# Recognizing a CcdB family protein with a nanobody

A surface that mixes hydrocarbon with charge asks a binder to cover nonpolar groups without leaving polar ones stripped of water and unpaired. This site on a CcdB family protein from Enterobacterales poses that problem. The target's strands present leucine and valine near a glutamate, while a neighboring loop offers proline, isoleucine and lysine.

The target sequence is: MQYVVYRTKGKNPDFPLMVDITSDIIGRINRRLVIPLMPSERLNGSPIPKRLTPVLLLNGAEYVLMTHEAATVPHTALGEEFCNASYCKGVIKSAFNFLTDGID

The starting nanobody is: EVQLVESGGGLVQPGGSLTLSCAASGSIIEPYFMAWYRQAPGKKRELVAGILEMPQIEYMDSVKGRFTISRDNAKNSVYLQMNSLRAEDTAVYYCTALLDRKGEDWDRRYWGQGTLVTVSS

This is the structural model for those sequences.
């Protein structure tokens, strides 16, 4: 479901969470477009690219939206629902649009 | 240089109230994310409350209904109103911000030095 955050299935995934950004109008399809989420503490205070990798506050914790790591995954790679991030859709959309449209 | 200046910590009895304040120095910066973390002895640092520019506010579960985060954009400041304090709220409280510095391509994370809150029972 669009803007729902899922736990990543598998052993030792590179990113523990991902948010589905596939439009709900498209409905149920085999592959979902996702953006990974990384806990902020794993970035060790490194500078963060403006607008591309925004902070999200989810379930009482801080995550970085790793927009440049967006990918399609099989829907079966989406694990347990972590939270519904639809309240962050503006920030997520802005970051993805920045990735795809750029600033010339 | 940019600094976060915290104030308002102290000793308070259970059930009491405190207001923590944090101001970002520098008139040319604009914080888009500000938050309070806390760290009790023997525990890892944890998010207490955070506030984003598009007013999204998040609290840890144990402080919901007791703590209120707010910001004053004109003063580049964030506040934490803490009510109904409990012994488990005893910790060093840290202000943090992601600040958009003029002339830079990257946001930078800043931390305050911390302010001690002690709730004695």
């Amino acid at each position: 479901m669009q803007y729902v955050v899922y736990r990543t299935k598998g052993k030792n995934p590179d990113f523990p969470l991902m948010v589905d950004i596939t439009s709900d109008i498209i409905g149920r399809i085999n592959r979902r477009l996702v953006i990974p989420l990384m806990p902020s503490e794993r970035l060790n205070g490194s500078p963060i690219p403006k607008r591309l990798t925004p902070v999200l506050l989810l379930n009482g914790a801080e995550y970085v939206l790793m927009t440049h790591e967006a990918a399609t995954v099989p829907h079966t790679a989406l694990g347990e629902e972590f939270c519904n991030a639809s309240y962050c859709k503006g920030v997520i959309k802005s970051a993805f649009n920045f990735l795809t449209d750029g600033i010339d | 240089e940019v600094q976060l200046v915290e104030s308002g910590g102290g000793l308070v009895q259970p059930g009491g109230s405190l207001t923590l304040s944090c101001a970002a120095s520098g008139s040319i910066i604009e914080p888009y994310f500000m938050a309070w973390y806390r760290q009790a002895p023997g525990k890892k640092r944890e998010l207490v409350a955070g506030i984003l520019e598009m007013p999204q506010i998040e609290y840890m579960d144990s402080v919901k209904g007791r703590f209120t985060i707010s910001r004053d954009n004109a003063k580049n400041s964030v506040y934490l109103q803490m009510n109904s304090l409990r012994a488990e709220d005893t910790a060093v409280y840290y202000c943090t911000a992601l600040l958009d510095r003029k002339g830079e391509d990257w946001d930078r994370r800043y931390w305050g030095q911390g302010t001690l809150v002690t709730v004695s029972s």

All structures here are computed, so every effect on binding is a prediction and none is a measurement. Numbering runs sequentially along each chain, and residues belong to the nanobody unless assigned to the target. Each round modifies the best design so far, called the parent, and replacements carry forward only when they improve on it.

## CDR1 and CDR2 along the target's strands

Round 1 changes Phe33 to Leu in CDR1 and Gln56 to Asn in CDR2. Phe33 lies against target Leu57 and Glu62, while Gln56 hydrogen-bonds to the backbone of target Leu57 and touches target Tyr87. With these replacements, affinity is predicted to increase, and the variant becomes the parent. Leu33 keeps the same partners, and Asn56 rests on target Leu57 and Tyr87 without the hydrogen bond. Smaller side chains may fit more comfortably, although neither can be credited alone.

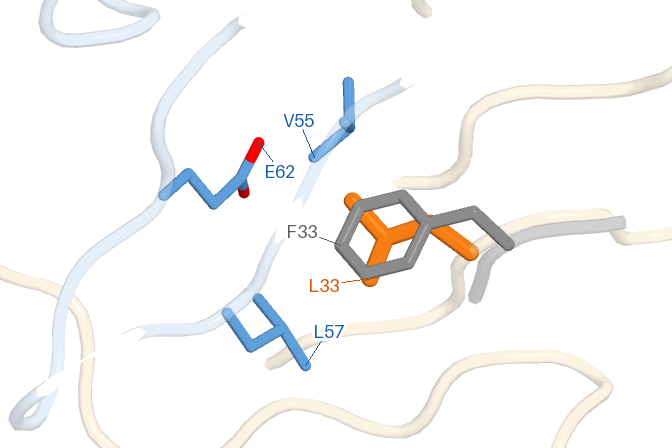
Phe33 to Leu, with the old side chain gray, the new one orange, and target Val55, Leu57 and Glu62 blue. Throughout, dashed lines are the polar contacts of just the one model drawn; some don't hold up in repeat predictions, and the text doesn't count them.

Round 2 changes Leu33, which touches target Leu57 and Glu62, to Thr. Placed in the parent, this replacement severely impairs predicted binding. No reliable binding arrangement emerges, perhaps because threonine is too short and polar to cover the target leucine.

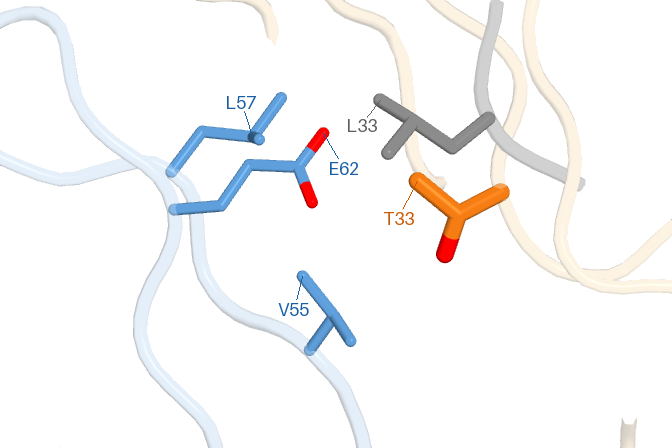
Leu33 to Thr, near target Val55, Leu57 and Glu62.

## The edge of CDR3 and the strand contacts

Round 3 changes Asp105, a CDR3 residue that only grazes target Pro49 and Lys50, to Tyr. The replacement compromises computed affinity. The ring settles against target Pro49 and Phe98, so the added packing does not explain the loss. Removing a negative charge near the target lysine may contribute.

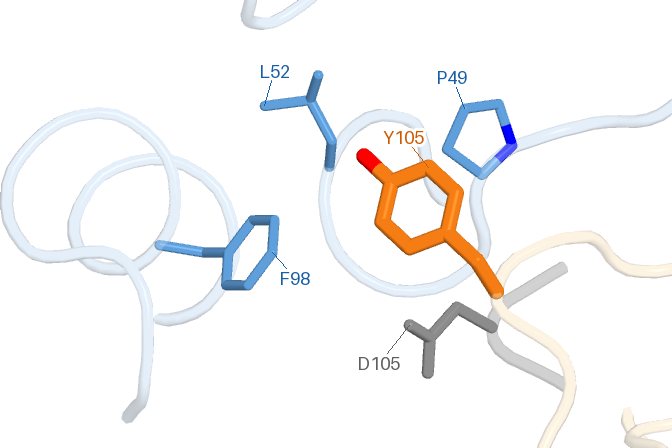
Asp105 to Tyr, with the target's Pro49, Leu52 and Phe98.

Round 4 combines Asn56 to Tyr with Asp105 to Trp. The asparagine contacts target Leu57 and Tyr87, and the aspartate brushes target Pro49 and Lys50. The variant's modelled grip is looser than the parent's. Its placement is uncertain, and either bulky ring could be responsible.

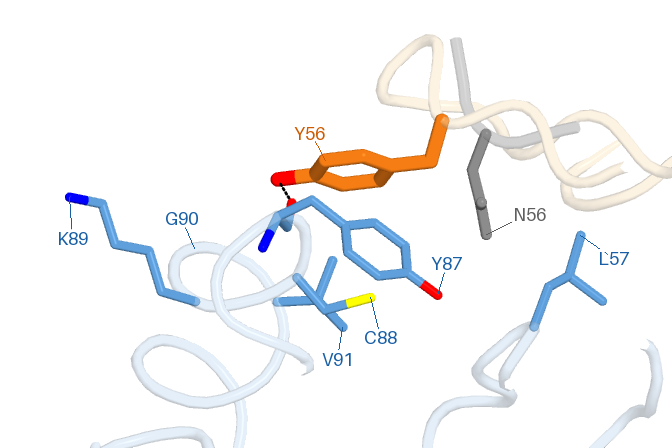
Asn56 to Tyr, near target Leu57, Tyr87 and Cys88.

Round 5 changes Leu52 in CDR2, which leans on target Leu57, to Trp. Against the parent, predicted binding is far weaker. The complex has no well-defined geometry, which suggests that an indole is too large for this space.

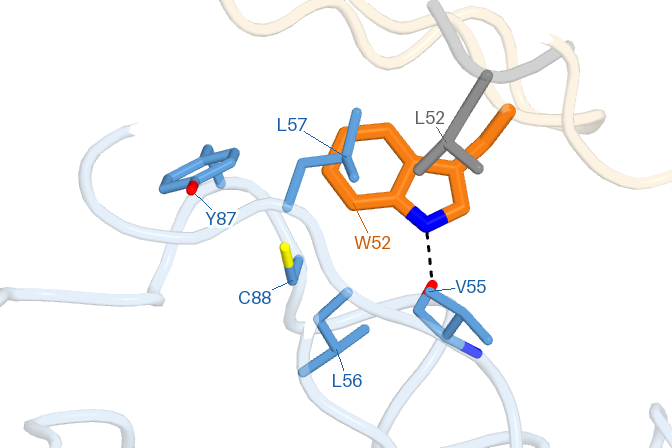
Leu52 to Trp, with target Val55, Leu56, Leu57 and Tyr87.

Round 6 changes Leu33, beside target Leu57 and Glu62, to Lys. The computed outcome relative to the parent is a large loss. Lysine could in principle pair with the target glutamate, but no dependable structure supports this. Burying its charge beside the target leucine may cost too much.

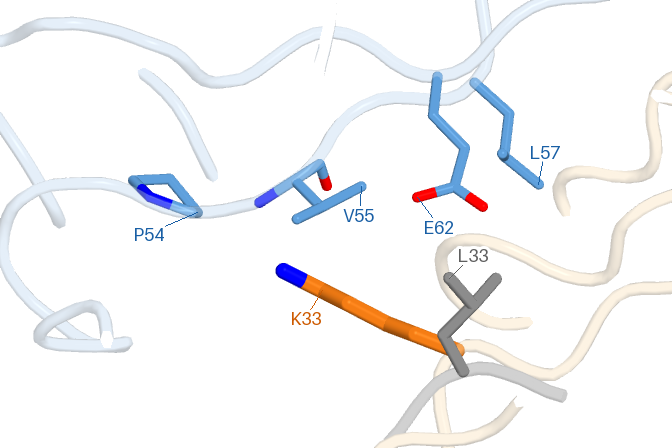
Leu33 to Lys, overlaid on the earlier design's pose, with target Val55, Leu57 and Glu62.

Round 7 pairs Glu58 to Ala with Trp106 to Phe. Glu58 touches target Leu57 and hydrogen-bonds to the backbone of target Asn59 and Gly60, while Trp106 covers target Pro47, Ile48 and Pro49. With both replacements, affinity is expected to stay about level, and the parent is retained. Ala58 reaches only target Leu57, and Phe106 only target Pro47. The contacts do not explain why this trimming is tolerated.

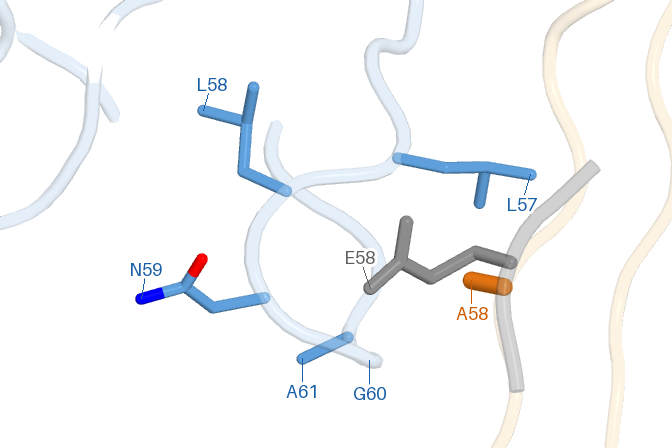
Glu58 to Ala, beside the target segment from Leu57 to Ala61.

Round 8 changes Leu52, the neighbor of target Leu57, to Tyr. Introduced into the parent, tyrosine impairs modelled binding, though less than tryptophan does. The nanobody cannot be placed with confidence, again suggesting limited room for a ring.

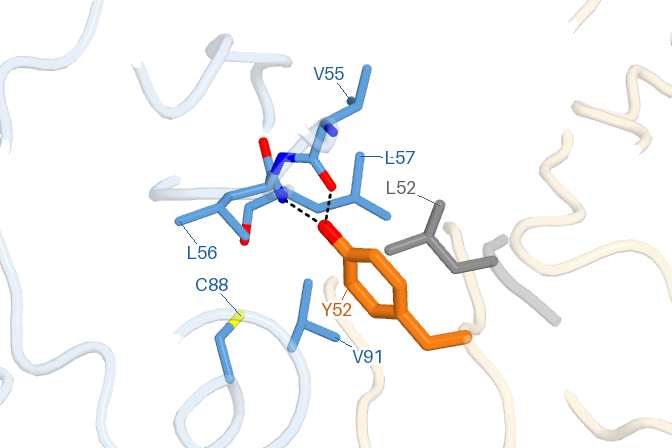
Leu52 to Tyr, near target Val55, Leu56 and Leu57.

Round 9 returns Leu33 to Phe and changes Asn56 to Val. Both parent residues touch target Leu57, with Leu33 also meeting target Glu62 and Asn56 target Tyr87. The pair greatly compromises predicted affinity and leaves the binding geometry unresolved. The starting design accommodates Phe33, which casts suspicion on valine or the combination, but neither replacement is isolated.

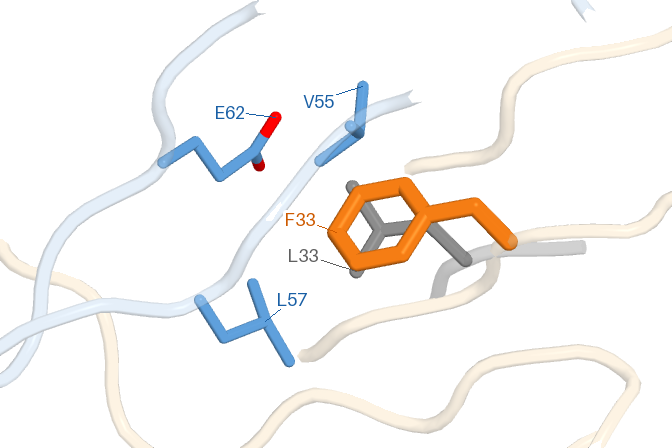
Leu33 to Phe, with target Val55, Leu57 and Glu62.

## CDR3 at the target's loop and helix

Round 10 changes Asp107 to Tyr. The aspartate lies against target Lys50 and shares a backbone hydrogen bond with target Ile48. The variant's predicted grip is tighter, and it becomes the parent. Tyr107 keeps both interactions, possibly giving the lysine's hydrocarbon stem a broader surface to rest on. Elsewhere, Arg109 gains a hydrogen bond to target Ser40, and Asn56 loses contact with target Leu57.

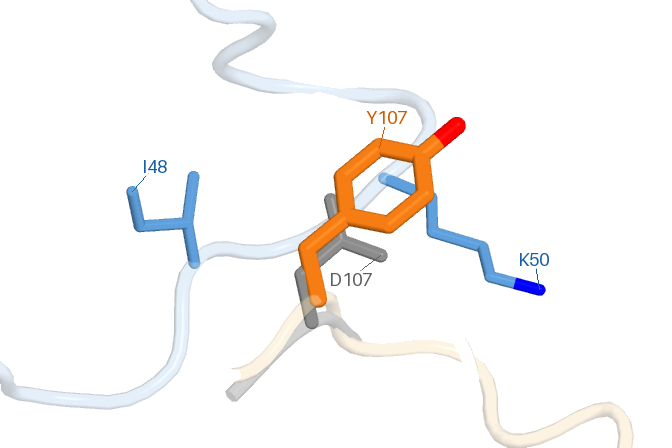
Asp107 to Tyr, beside target Ile48 and Lys50.

Round 11 changes Arg108, which scarcely reaches target Pro47, to Ile. Compared with the parent, computed binding is roughly equivalent, so arginine stays. Isoleucine does nestle against the proline, but this contact apparently adds little.

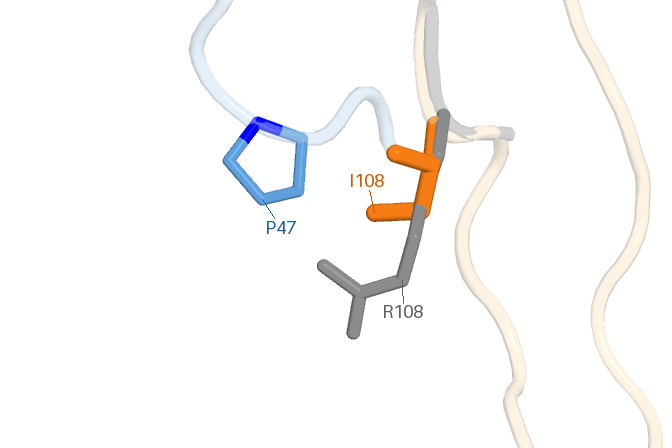
Arg108 to Ile, next to target Pro47.

Round 12 combines Ile51 to Leu with Arg109 to Asp. Ile51 skims target Leu57, whereas Arg109 bonds to target Ser40 and forms a salt bridge with target Glu62. The predicted result is a loss against the parent. Leu51 remains marginal, and Asp109 pairs with target Arg42 instead. Thr96 and Leu98 also reach that arginine, Tyr37 meets target Leu43, and Leu33 leaves target Glu62. The charge reversal plausibly shifts the interface into a poorer arrangement.

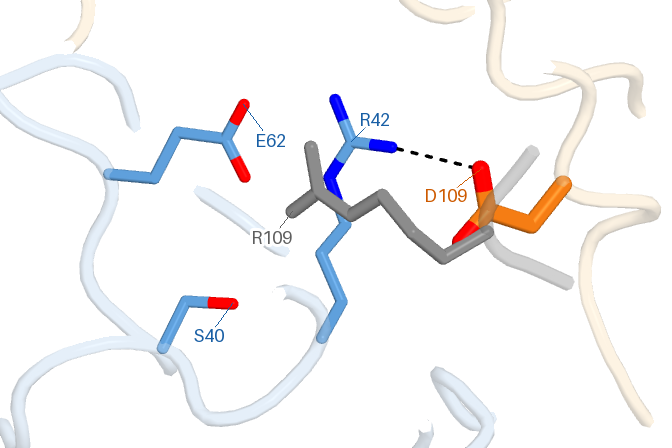
Arg109 to Asp, with target Ser40, Arg42 and Glu62.

Round 13 changes Leu98 to Val and Tyr107 to Gln. Leu98 contacts target Ile48 and Val55, and Tyr107 engages target Ile48 and Lys50. After these replacements, affinity is expected to fall. Gln107 preserves the tyrosine's contacts, but Val98 has no lasting partner. Leu47 picks up target Gly60, while Arg109 loses target Ser40. Valine may be too short, although removing the ring could also matter.

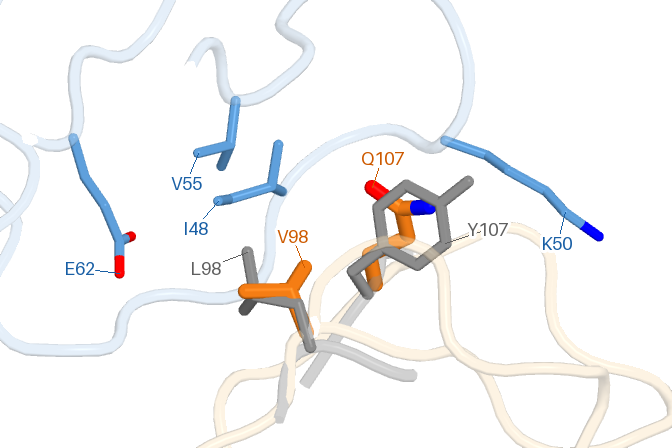
Tyr107 to Gln and Leu98 to Val, with target Ile48, Lys50 and Val55.

Round 14 changes Asp100 to Glu and Arg109 to Lys. The originals form salt bridges with target Lys50 and Glu62, respectively, and the arginine also bonds to target Ser40. Built into the parent, the pair sharply impairs predicted binding. Both bridges survive and Asp105 gains one to target Lys50, but the serine bond disappears and Leu98 parts from target Ile48. Side-chain geometry therefore seems to matter even when charge is conserved.

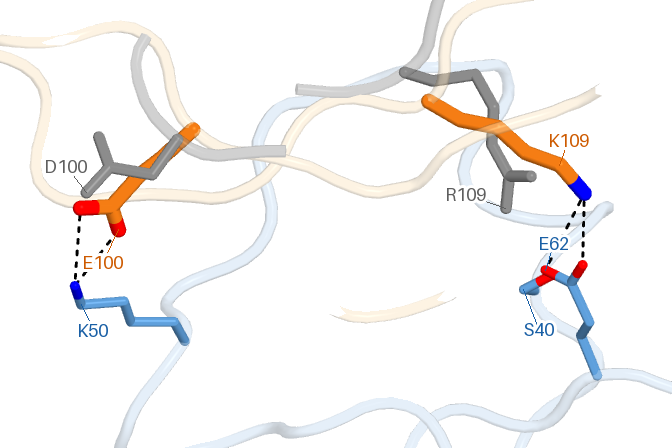
Arg109 to Lys and Asp100 to Glu, with target Ser40, Lys50 and Glu62.

## Around target Leu57 and Glu62

Round 15 changes Leu33, still against target Leu57 and Glu62, to Val. This replacement badly compromises modelled affinity. Val33 touches target Val55 in place of both former partners. Since valine is also nonpolar, the position probably depends on leucine's reach and shape.

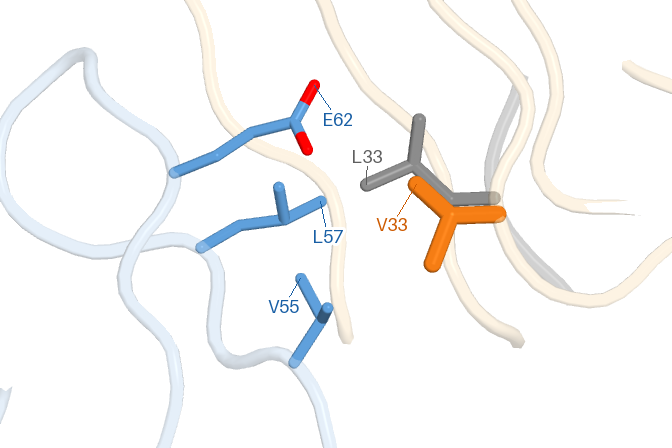
Leu33 to Val, near target Val55, Leu57 and Glu62.

Round 16 joins Gly103 to Asp with Arg109 to His. The glycine has no persistent target contact, while the arginine links target Ser40 and Glu62. The variant's computed grip is much looser, and its position cannot be established. Histidine is shorter and mostly neutral, so it may fail to replace arginine, though losing glycine could also strain CDR3.

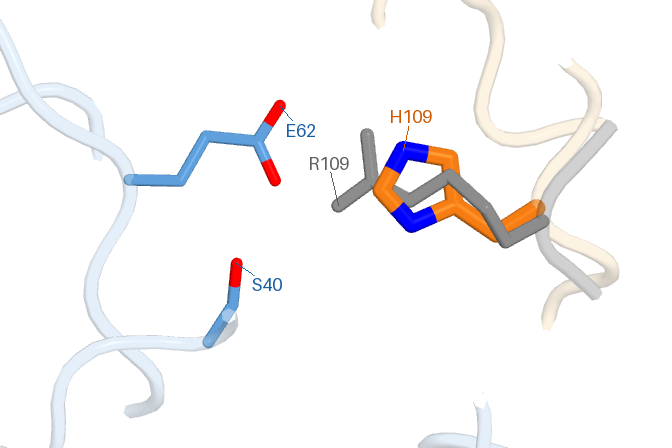
Arg109 to His, with target Ser40 and Glu62.

Round 17 changes Glu58 to Val. In this parent, the glutamate touches target Leu57, Leu58 and Gly60, and hydrogen-bonds to that glycine's backbone and to target Tyr87. The predicted outcome is a loss. Val58 retains only packing against target Leu57 and Gly60, and Arg109 releases target Ser40. Lost hydrogen bonds are an incomplete explanation, given the tolerated alanine variant in round 7, so valine's branched shape may contribute.

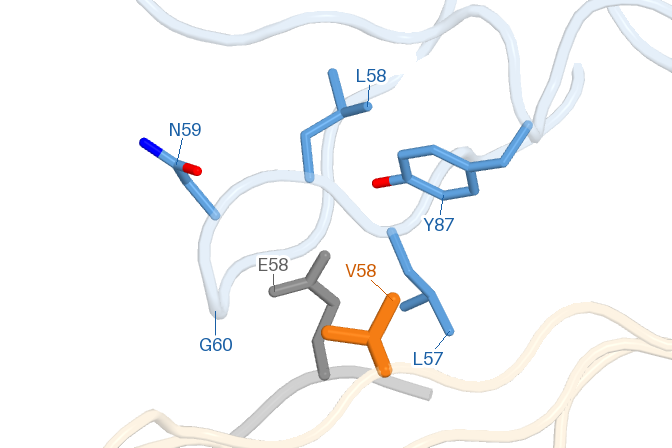
Glu58 to Val, with target Leu57 through Gly60 and target Tyr87.

Round 18 changes Leu52 to Ile and Lys102 to Asp. The leucine rests on target Leu57, and the lysine has no stable partner on the target. With both replacements, affinity is predicted to rise, and the variant becomes the parent. Ile52 spans target Leu56 and Leu57, while Asn56 regains contact with target Leu57 and bonds to its backbone. Asp102 remains unengaged. A closer fit along the strand is plausible, but a longer-range charge effect cannot be excluded.

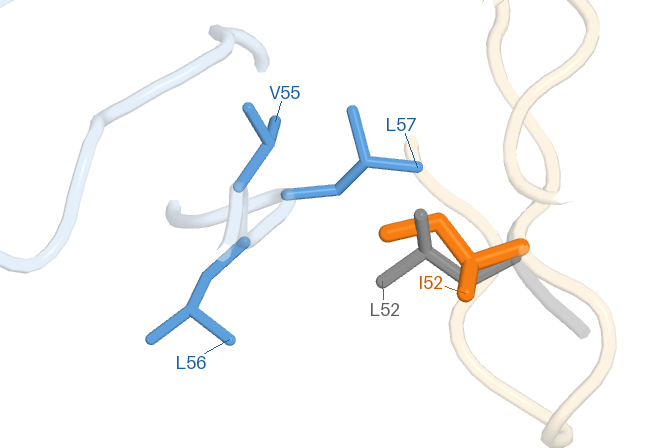
Leu52 to Ile, beside target Val55, Leu56 and Leu57.

## The assembled interface

The best design comes from round 18 and carries Leu33, Ile52, Asn56, Asp102 and Tyr107. It is predicted to bind far better than the starting nanobody, with moderate confidence in the modelled interface.

Its sequence is: EVQLVESGGGLVQPGGSLTLSCAASGSIIEPYLMAWYRQAPGKKRELVAGIIEMPNIEYMDSVKGRFTISRDNAKNSVYLQMNSLRAEDTAVYYCTALLDRDGEDWYRRYWGQGTLVTVSS

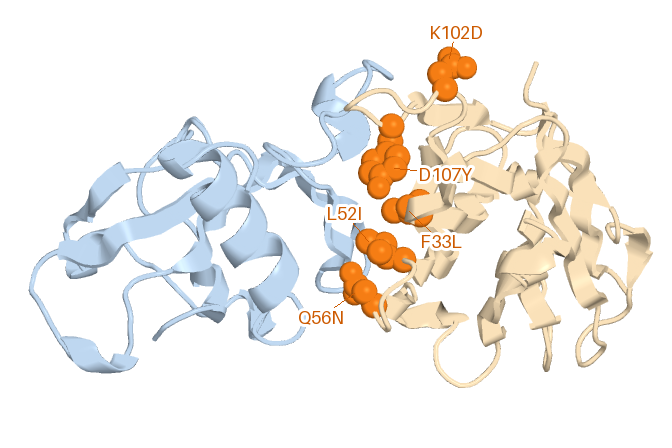
The final complex, with the target pale blue, the nanobody pale orange, and side chains that differ from the start as orange spheres.

Around target Leu57, the predictions favor medium-sized aliphatic side chains, Leu33 and Ile52, accompanied by a compact amide at position 56. Glu58 supplies hydrogen bonds to the target backbone, although alanine is tolerated alongside Phe106. At the target's loop, the favored arrangement has Leu98 reaching target Ile48, Tyr107 lying against target Lys50, and Asp100 pairing with that lysine. Arg109 links target Ser40 and Glu62, with framework Tyr37 also bonding to the glutamate.

The predictions disfavor short or positively charged side chains at position 33, aromatic rings at 52 and 105, and valine at 58. Every variant lacking Arg109 also fares worse, although each carries a second replacement. At this site, side-chain length and shape appear to be better guides than added bulk or conserved charge alone.